# Substitutions in a nanobody modelled against a Rotaria replication factor-A protein

The target is the replication factor-A protein 1 N-terminal domain-containing protein from Rotaria.

Target sequence: MHDVFISDRFNMSGQRLTTGALLRYLRGNSSEKAILQVVGIKTIDSKTDDPSVSAKRYRLMLSDGKSTFSSCMLGTQMNQLIEMNSLKENSIVRIDRVMVNAIDKQTGRVMLMLYELEVLQSDSERIGDPVALPLTDIINNGNNNTNRSETNDNNQTSTTTGKKNSC

Starting nanobody, numbered sequentially along the chain: QVQLQESGGGLVQAGGSLRLSCAASGRATRMMNIGWYRQAPGKERELVATIMGYSYAFYADSVRGRFTIARDNAKNTVYLQMNSLNPEDTAVYYCNAWLIVGTSETIFDYWGQGTQVTVSS

Predicted structure:
Amino acid sequence: MHDVFISDRFNMSGQRLTTGALLRYLRGNSSEKAILQVVGIKTIDSKTDDPSVSAKRYRLMLSDGKSTFSSCMLGTQMNQLIEMNSLKENSIVRIDRVMVNAIDKQTGRVMLMLYELEVLQSDSERIGDPVALPLTDIINNGNNNTNRSETNDNNQTSTTTGKKNSC
Amino acid sequence: QVQLQESGGGLVQAGGSLRLSCAASGRATRMMNIGWYRQAPGKERELVATIMGYSYAFYADSVRGRFTIARDNAKNTVYLQMNSLNPEDTAVYYCNAWLIVGTSETIFDYWGQGTQVTVSS
């Protein structure tokens, strides 16, 4: 029984993904320069009637080896990485600058804006068997410990005024 | 829908300044990602600056330190203050606003008509 060994976070060239980084980004820890795998690229359908502009936008699905997240937008200044086939499905990247953008406060939907990244390896095999991050892990439970100061036994009174989520 | 109208372009001498405005009409665009792009003759359209959320801004390296993007949510307007202009800044400048629909992964993407900026030496 060795299925644990085939789910490691390395590819055949020895690249290692930064496990857990997707959730940390989504919870506002955007200073980390995580190594991730691109497991999907989609050209975004634009709903506009302005035919004079053909600004392409690319949405990436990223993997940290354990989890995936599909709402990652590539900054348009990096579009040529995809168009020159340097950044493609299964590429290994290092994220140098990322921000969380809230799309809908009522539902808690967010996206990651990828402003700077470096392609570390253009071709790779798929690493691990990652699964999509559950929405419940993204929304409020990411700040559980911050909201539950443990001053006494049971305290729900951690002040929620911390700015740990603002990026 | 959202319509974007740029203004503030024109002819200016090198070293001068201009302030571009992008007025949005229609739905409130408070949560949209709003930015400025430019396109010089014979070149691809390129990102100049973008503002997202409350006051977070990103700038292309070629304009960092000279340009400032700012949002006035009460007026639904985004400004691009351009200082220390040089001839390489000559281009048509476009305002762009976009957002992802909360119930789908479809993007609504809006563009202005563009405003010409010409910097003479």
């Amino acid at each position: 029984m060795h299925d644990v060994f085939i789910s490691d976070r390395f590819n055949m060239s020895g690249q290692r993904l930064t496990t857990g980084a997707l959730l940390r980004y989504l919870r506002g820890n955007s200073s980390e320069k995580a190594i991730l795998q691109v497991v999907g690229i989609k050209t975004i359908d634009s709903k506009t009637d302005d035919p004079s502009v053909s600004a392409k936008r690319y949405r990436l699905m990223l993997s940290d080896g354990k989890s995936t997240f599909s709402s990652c937008m590539l900054g348009t200044q990096m579009n040529q990485l995809i168009e020159m086939n340097s950044l493609k499905e299964n590429s290994i990247v290092r994220i140098d600058r990322v921000m969380v953008n809230a799309i809908d406060k009522q539902t808690g939907r967010v996206m990651l804006m990828l402003y700077e990244l470096e392609v570390l390896q253009s071709d790779s095999e798929r690493i691990g068997d990652p699964v999509a991050l559950p929405l419940t892990d993204i929304i409020n439970n990411g700040n559980n410990n911050t909201n539950r100061s443990e001053t006494n036994d049971n305290n729900q009174t951690s002040t929620t005024t911390g700015k740990k989520n603002s990026c | 829908q959202v319509q974007l109208q740029e203004s503030g372009g024109g002819l200016v001498q090198a070293g001068g300044s201009l302030r571009l405005s992008c007025a949005a009409s229609g739905r409130a665009t408070r949560m949209m990602n709003i930015g400025w792009y430019r396109q010089a003759p014979g070149k691809e359209r390129e990102l100049v600056a973008t503002i997202m959320g409350y006051s977070y801004a990103f700038y292309a390296d070629s304009v960092r330190g000279r340009f400032t993007i700012a949002r006035d949510n009460a007026k639904n307007t985004v400004y691009l203050q351009m200082n220390s202009l040089n001839p390489e800044d000559t281009a048509v400048y476009y305002c762009n606003a976009w957002l992802i629909v909360g119930t789908s992964e479809t993007i609504f993407d809006y563009w202005g008509q563009g405003t010409q900026v010409t910097v003479s030496s």

Every structure and outcome here is a computed prediction, and none is a measurement.

## Y56E and I107D

Do Y56E and I107D make the predicted binder–target association less stable? No, stability is about the same, so the starting design remains the running best.

In CDR2, the binder's Y56 rests against target M99, which glutamate only grazes. In CDR3, I107 lies against target I44, R57 and M73 and forms a backbone hydrogen bond with K47. Aspartate keeps only I44 from that set but adds a salt bridge to target R59 as the binder shifts. The new charge pairing may offset the lost packing.

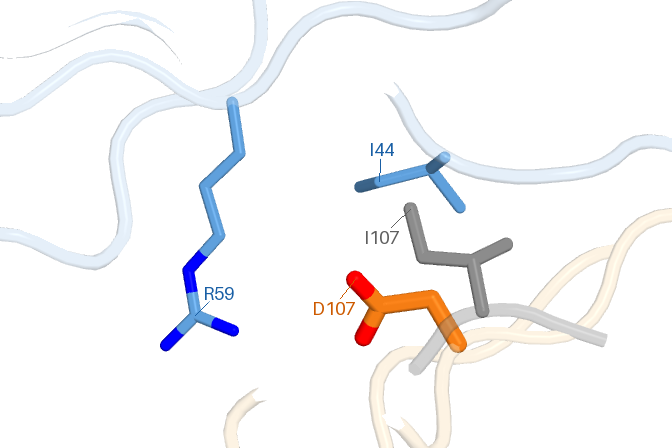
I107D near target I44 and R59, with the old binder laid onto the new pose, the old side chain gray, the new one orange and target residues blue. These views use one predicted model apiece and draw its polar contacts as dashes; the discussion ignores those that don't recur across predictions.

## D109H

Does D109H push the binder's predicted affinity up or down? Down, and the substitution is dropped.

The binder's D109, in CDR3, forms a salt bridge with target R57 and a backbone hydrogen bond to T48. With histidine, no reliable binding arrangement emerges. The ring is bulkier and lacks the negative charge, and either difference could matter.

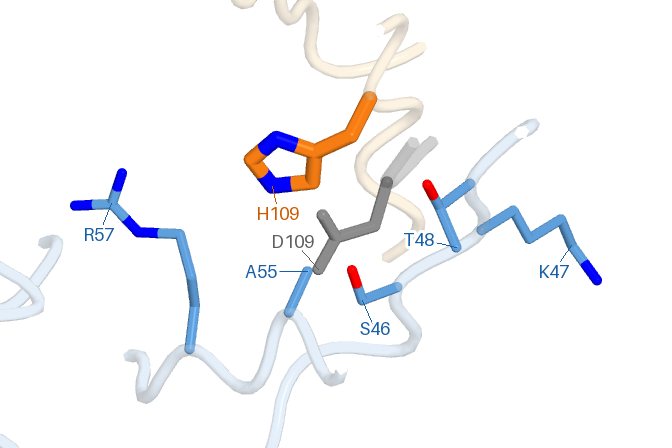
D109H beside target S46, K47, T48 and R57.

## Y56M and F58S

With Y56M and F58S, would the binder be expected to hold the target more firmly? No, less firmly, and neither is kept.

Both aromatic residues belong to CDR2, with Y56 against target M99 and F58 against target Q77 and Y115. The new design cannot be placed with confidence. Methionine is still hydrophobic, whereas serine is small and polar, so F58S is the likelier cause, though the pair cannot be separated here.

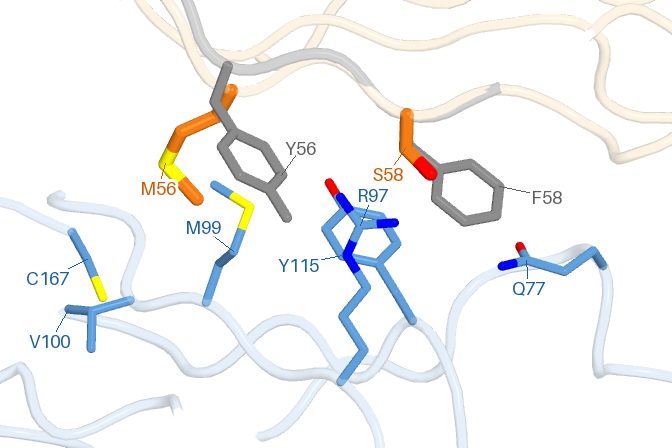
Y56M and F58S, laid onto the earlier design's pose, near target Q77, M99 and Y115.

## Y56R and D109N

Do Y56R and D109N make the modelled association less stable? No, it becomes more stable, and this design becomes the running best.

The binder's R56 still lies against target M99. N109 gives up the salt bridge to target R57 but hydrogen-bonds to S46 and pairs its backbone with K47 and D49. The binder shifts, and its T106, Y110 and W111 gain contacts with target D45 and D49, while its W98 leaves R57 and M73.

Asparagine is about the size of aspartate but can donate hydrogen bonds, which may help CDR3 lie along this target strand. Charge at 109 thus seems dispensable, and histidine's trouble may be its shape. Neither substitution can be credited alone.

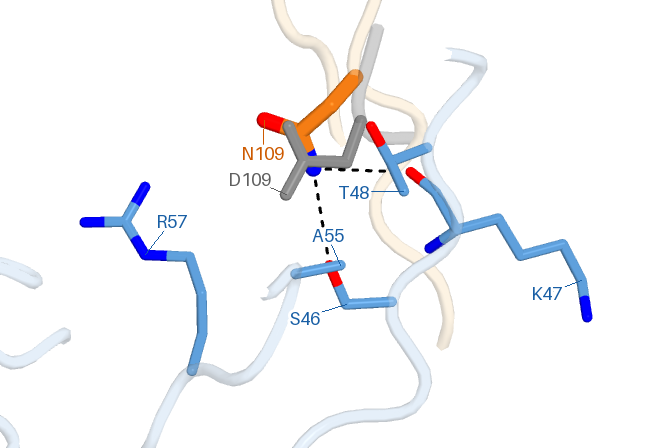
D109N beside target S46, K47, T48 and R57.

## I107A

Which way does I107A move the predicted affinity? Down, so the running best keeps its isoleucine.

The binder's I107 now covers target I44, S46, R57 and M73. Alanine preserves the backbone hydrogen bonds to D45 and K47 but loses that side-chain packing, and the binder's T106 loses its hydrogen bond to target D45. A methyl group probably leaves this patch underfilled, with no salt bridge to compensate as there is with aspartate.

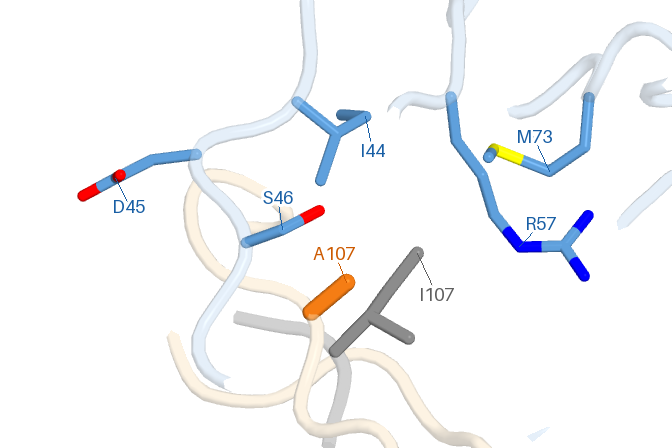
I107A near target I44, D45, S46, R57 and M73.

## M32R and F58P

Would M32R and F58P give a firmer predicted hold? No, a far weaker one, and both are discarded.

The binder's M32, in CDR1, has no consistent contact with the target, while its F58 lies against target R97, M99 and Y115. The substituted binder finds no dependable pose. Proline removes the aromatic ring and may distort the CDR2 strand, although arginine at 32 could also disturb its own loop.

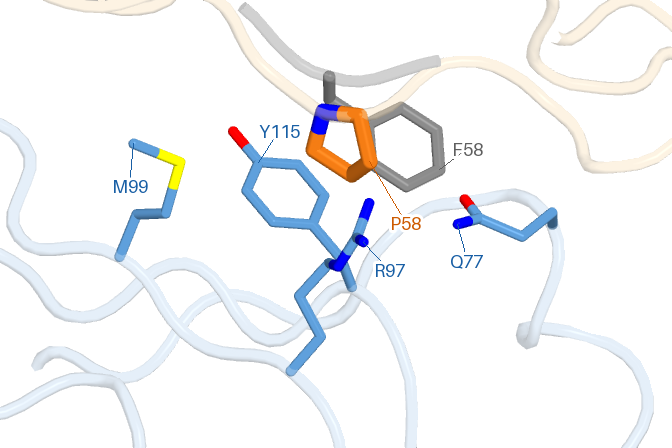
F58P near target Q77, R97, M99 and Y115.

## M52N

Does M52N make the computed association less stable? No, it becomes far more stable, giving a new running best.

In CDR2, the binder's M52 packs against target M99, N101, M113 and Y115. Asparagine lets go of the last two but hydrogen-bonds to N101 and the backbone of V100. The binder shifts, bringing its Y54 onto target V100, N101 and T146. The short amide appears to suit the polar groups along this strand and may draw the loop closer. This gain belongs to a single substitution.

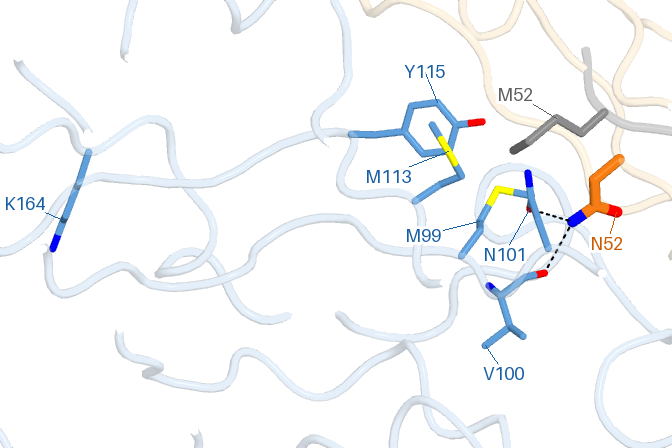
M52N near target M99, V100, N101, M113 and Y115.

## R56Y and A57M

Do R56Y and A57M send the predicted affinity up or down? Down, so R56 and A57 stay.

Both CDR2 residues only brush target M99 and parts of the target's C-terminal stretch, and R56 also skims S30. Tyrosine settles against target M99 and V100, while methionine still hardly reaches M99. The pose moves, but the contacts do not explain the decline, since local packing actually increases.

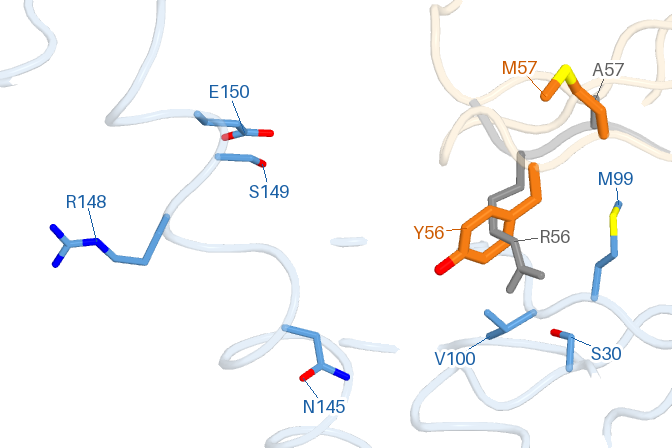
R56Y and A57M near target S30, M99, V100, R148 and E150.

## F58G and Y110F

Given F58G and Y110F, would the modelled binder grip more firmly? No, far less firmly, and the running best stands.

The binder's F58 sits against target R97 and Y115, and its Y110, in CDR3, against target D49. No trustworthy pose results. Glycine removes an entire side chain whereas Y110F removes only a hydroxyl, so suspicion falls mainly on position 58.

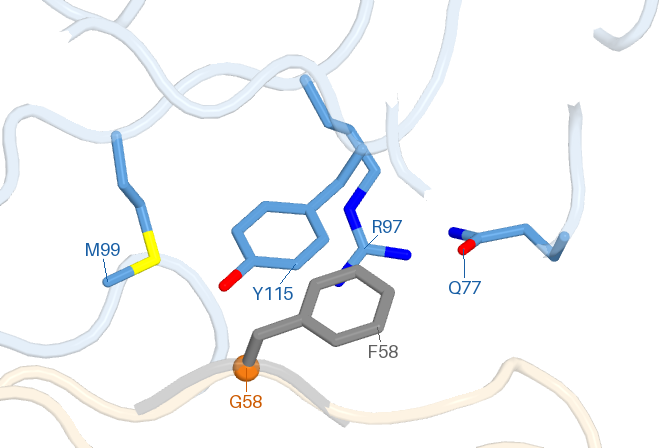
F58G, laid onto the earlier design's pose, near target R97, M99 and Y115.

## F108L

Does F108L destabilize the predicted complex? No, stability is about the same, and the running best keeps F108.

Phenylalanine and leucine at this CDR3 position both lie against target K47, although the binder shifts and its Y54 leaves target T146. Lysine's hydrocarbon stem probably accepts either hydrophobic partner, with no need for a ring.

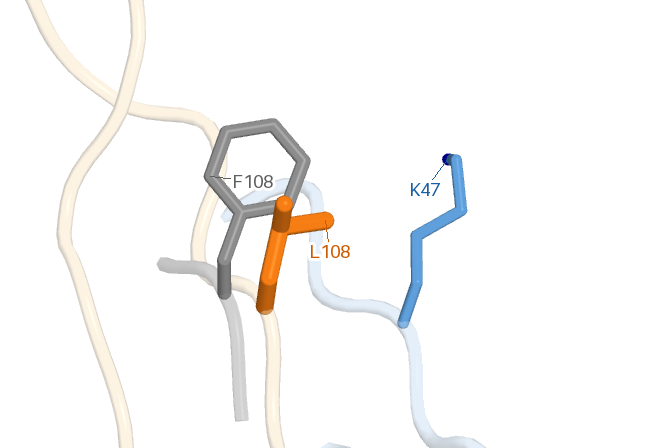
F108L beside target K47.

## Y54H and Y59F

Do Y54H and Y59F raise or lower the expected affinity? They lower it, and neither is carried forward.

The binder's Y54, in CDR2, spreads over target V100, N101, A102, N145 and T146. In the shifted pose, histidine contacts only K105 and T146. Binder position 59 keeps its backbone hydrogen bond to target R97 with either side chain. The smaller, more polar ring at 54 is therefore the more plausible cause, though it is not tested alone.

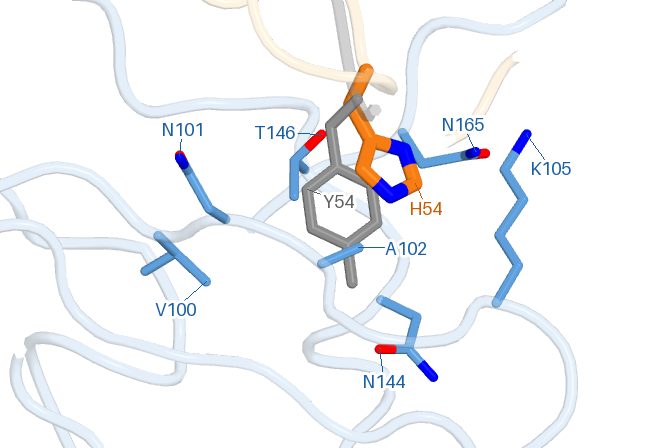
Y54H near target V100, N101, A102, K105 and T146.

## F58N and Y110R

Would a binder carrying F58N and Y110R be predicted to hold on more firmly? No, far less firmly, so both are set aside.

Arginine might be expected to pair with target D49, where the binder's Y110 rests, but the model reaches no confident placement. Asparagine at 58 cannot offer target R97 and Y115 the broad face of a ring, and that loss may outweigh any attraction at 110.

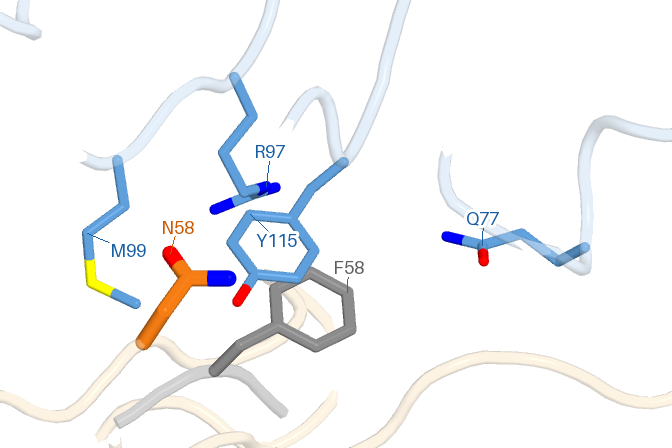
F58N near target R97, M99 and Y115.

## N52G and G53R

Do N52G and G53R make the predicted association less stable? Yes, far less stable, and the running best is unchanged.

Glycine at binder position 52 loses the hydrogen bonds to target V100 and N101, leaving only a faint contact with N101. At 53, a backbone hydrogen bond to target K105 gives way to one between the arginine and the backbone of target I103. The binder shifts and its Y54 comes off V100, N101 and T146. Much of what M52N brought is undone, and the bulky arginine may add to the damage.

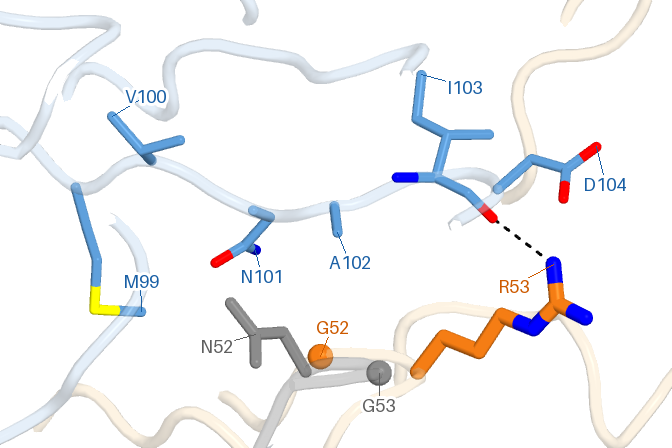
N52G and G53R near target M99, V100, N101 and I103.

## F58H

Does F58H push the computed affinity up or down? Neither direction, it seems, so F58 stays in the running best.

Like phenylalanine, histidine lies against target R97 and Y115. The pose adjusts, and the binder's R56 meets target E150. A flat aromatic ring appears to matter more at 58 than strong hydrophobicity, which fits the declines in every design with serine, proline, glycine or asparagine there.

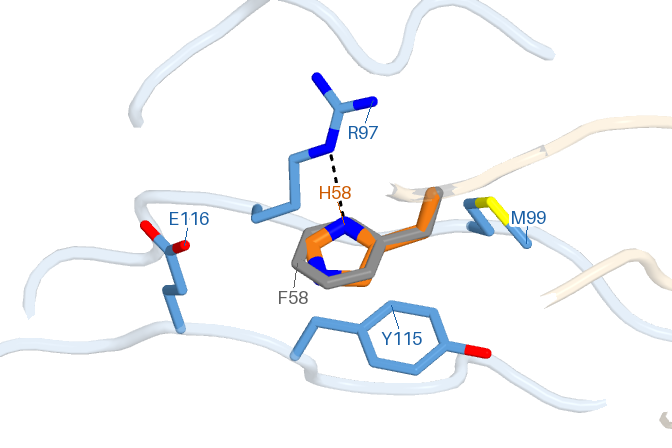
F58H near target R97, M99 and Y115, with the old binder laid onto the new pose.

## I100R and Y110Q

Would I100R and Y110Q tighten the predicted hold? No, they loosen it greatly, and neither is kept.

In CDR3, I100 nestles against target I103 and M111, and Y110 against target D49. The new design has no reliable pose. Arginine brings a charge to a hydrophobic patch near target R57, which is probably costly, but losing the ring at 110 may also contribute.

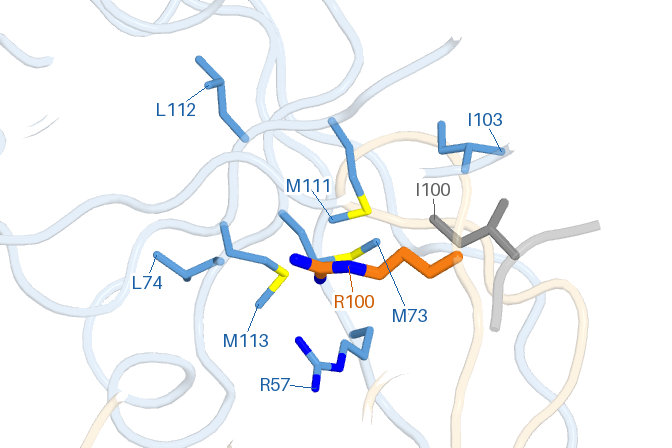
I100R, laid onto the earlier design's pose, near target R57, I103, M111 and M113.

## T50I and N52F

Do T50I and N52F make the modelled association less stable? Yes, and the running best keeps T50 and N52.

Both CDR2 substitutions add packing. Isoleucine presses against target Y115, which threonine only skims, and phenylalanine covers target M99, N101, M113 and Y115, much as methionine does. However, position 52 loses its hydrogen bonds, the binder's N33 loses its own to target N101, and the binder's Y54 leaves V100 and N101. Extra hydrophobic contact seems a poor exchange for this polar network.

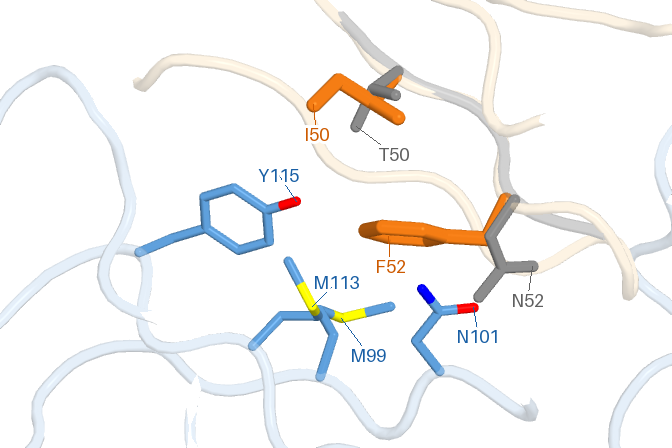
T50I and N52F near target M99, N101, M113 and Y115, with the old binder laid onto the new pose.

## F58G

Does F58G alone move the predicted affinity up or down? Sharply down, and it is discarded.

With no binder side chain at 58 to meet target R97 and Y115, the model cannot settle on a pose. This substitution is enough to account for the result with F58G and Y110F together, so that pair reveals little about Y110. Glycine's flexibility may compound the loss of the ring.

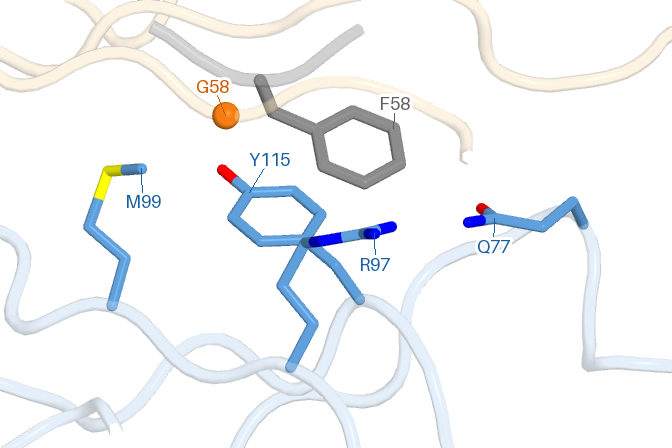
F58G near target Q77, R97, M99 and Y115.

## E105L and I107A

With E105L and I107A, would the binder be expected to hold the target more firmly? Yes, more firmly, and both join the running best.

In CDR3, E105 forms a salt bridge with target R59. Leucine instead packs against target R59, I103 and R109, probably using the arginines' hydrocarbon stems. A107 loses contact with target I44, R57 and M73 but retains S46 and the backbone hydrogen bonds to D45 and K47. As the binder shifts, its I100 leaves target I103.

Because I107A alone is unfavorable in an earlier design, E105L is the likelier source of the gain. It is never tested alone, however, and the two may depend on each other.

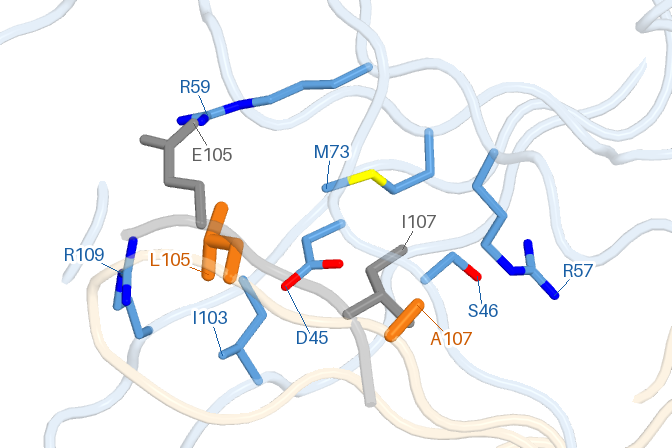
E105L and I107A near target D45, S46, R59, I103 and R109.

## The final design

The best design overall carries M52N, Y56R, E105L, I107A and D109N. Its interface is confidently modelled, and it is predicted to bind far better than the starting nanobody.

Final sequence: QVQLQESGGGLVQAGGSLRLSCAASGRATRMMNIGWYRQAPGKERELVATINGYSRAFYADSVRGRFTIARDNAKNTVYLQMNSLNPEDTAVYYCNAWLIVGTSLTAFNYWGQGTQVTVSS

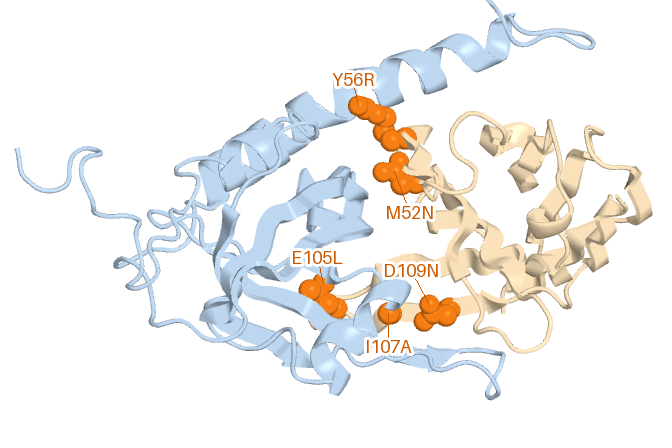
The whole final complex, with the target pale blue, the binder pale orange and side chains that differ from the start as orange spheres.

## What this target wants from a binder

The predictions favor a CDR2 that combines hydrogen bonds with aromatic packing. The clearest preferences are asparagine at binder position 52, bonding to target V100 and N101, and a ring at 58, phenylalanine or histidine, against target R97 and Y115. Tyrosine at 54 probably helps by covering target V100 to A102.

In CDR3, they favor backbone pairing along target D45 to D49 through binder positions 107 and 109, with asparagine at 109. Hydrophobic side chains at binder positions 98, 100 and 105 cover target I103, M111, M113 and nearby arginines. Position 108 accepts phenylalanine or leucine, while alanine at 107 is favored only in the company of L105.

The predictions argue against removing the ring at 58 or placing histidine at 109. On evidence from paired substitutions, they also discourage glycine or a bulky hydrophobic residue at 52 and arginine at 100. Although the target surface is rich in basic residues, acidic partners appear optional, since both substitutions that remove a CDR3 negative charge in the final design arrive with a predicted gain.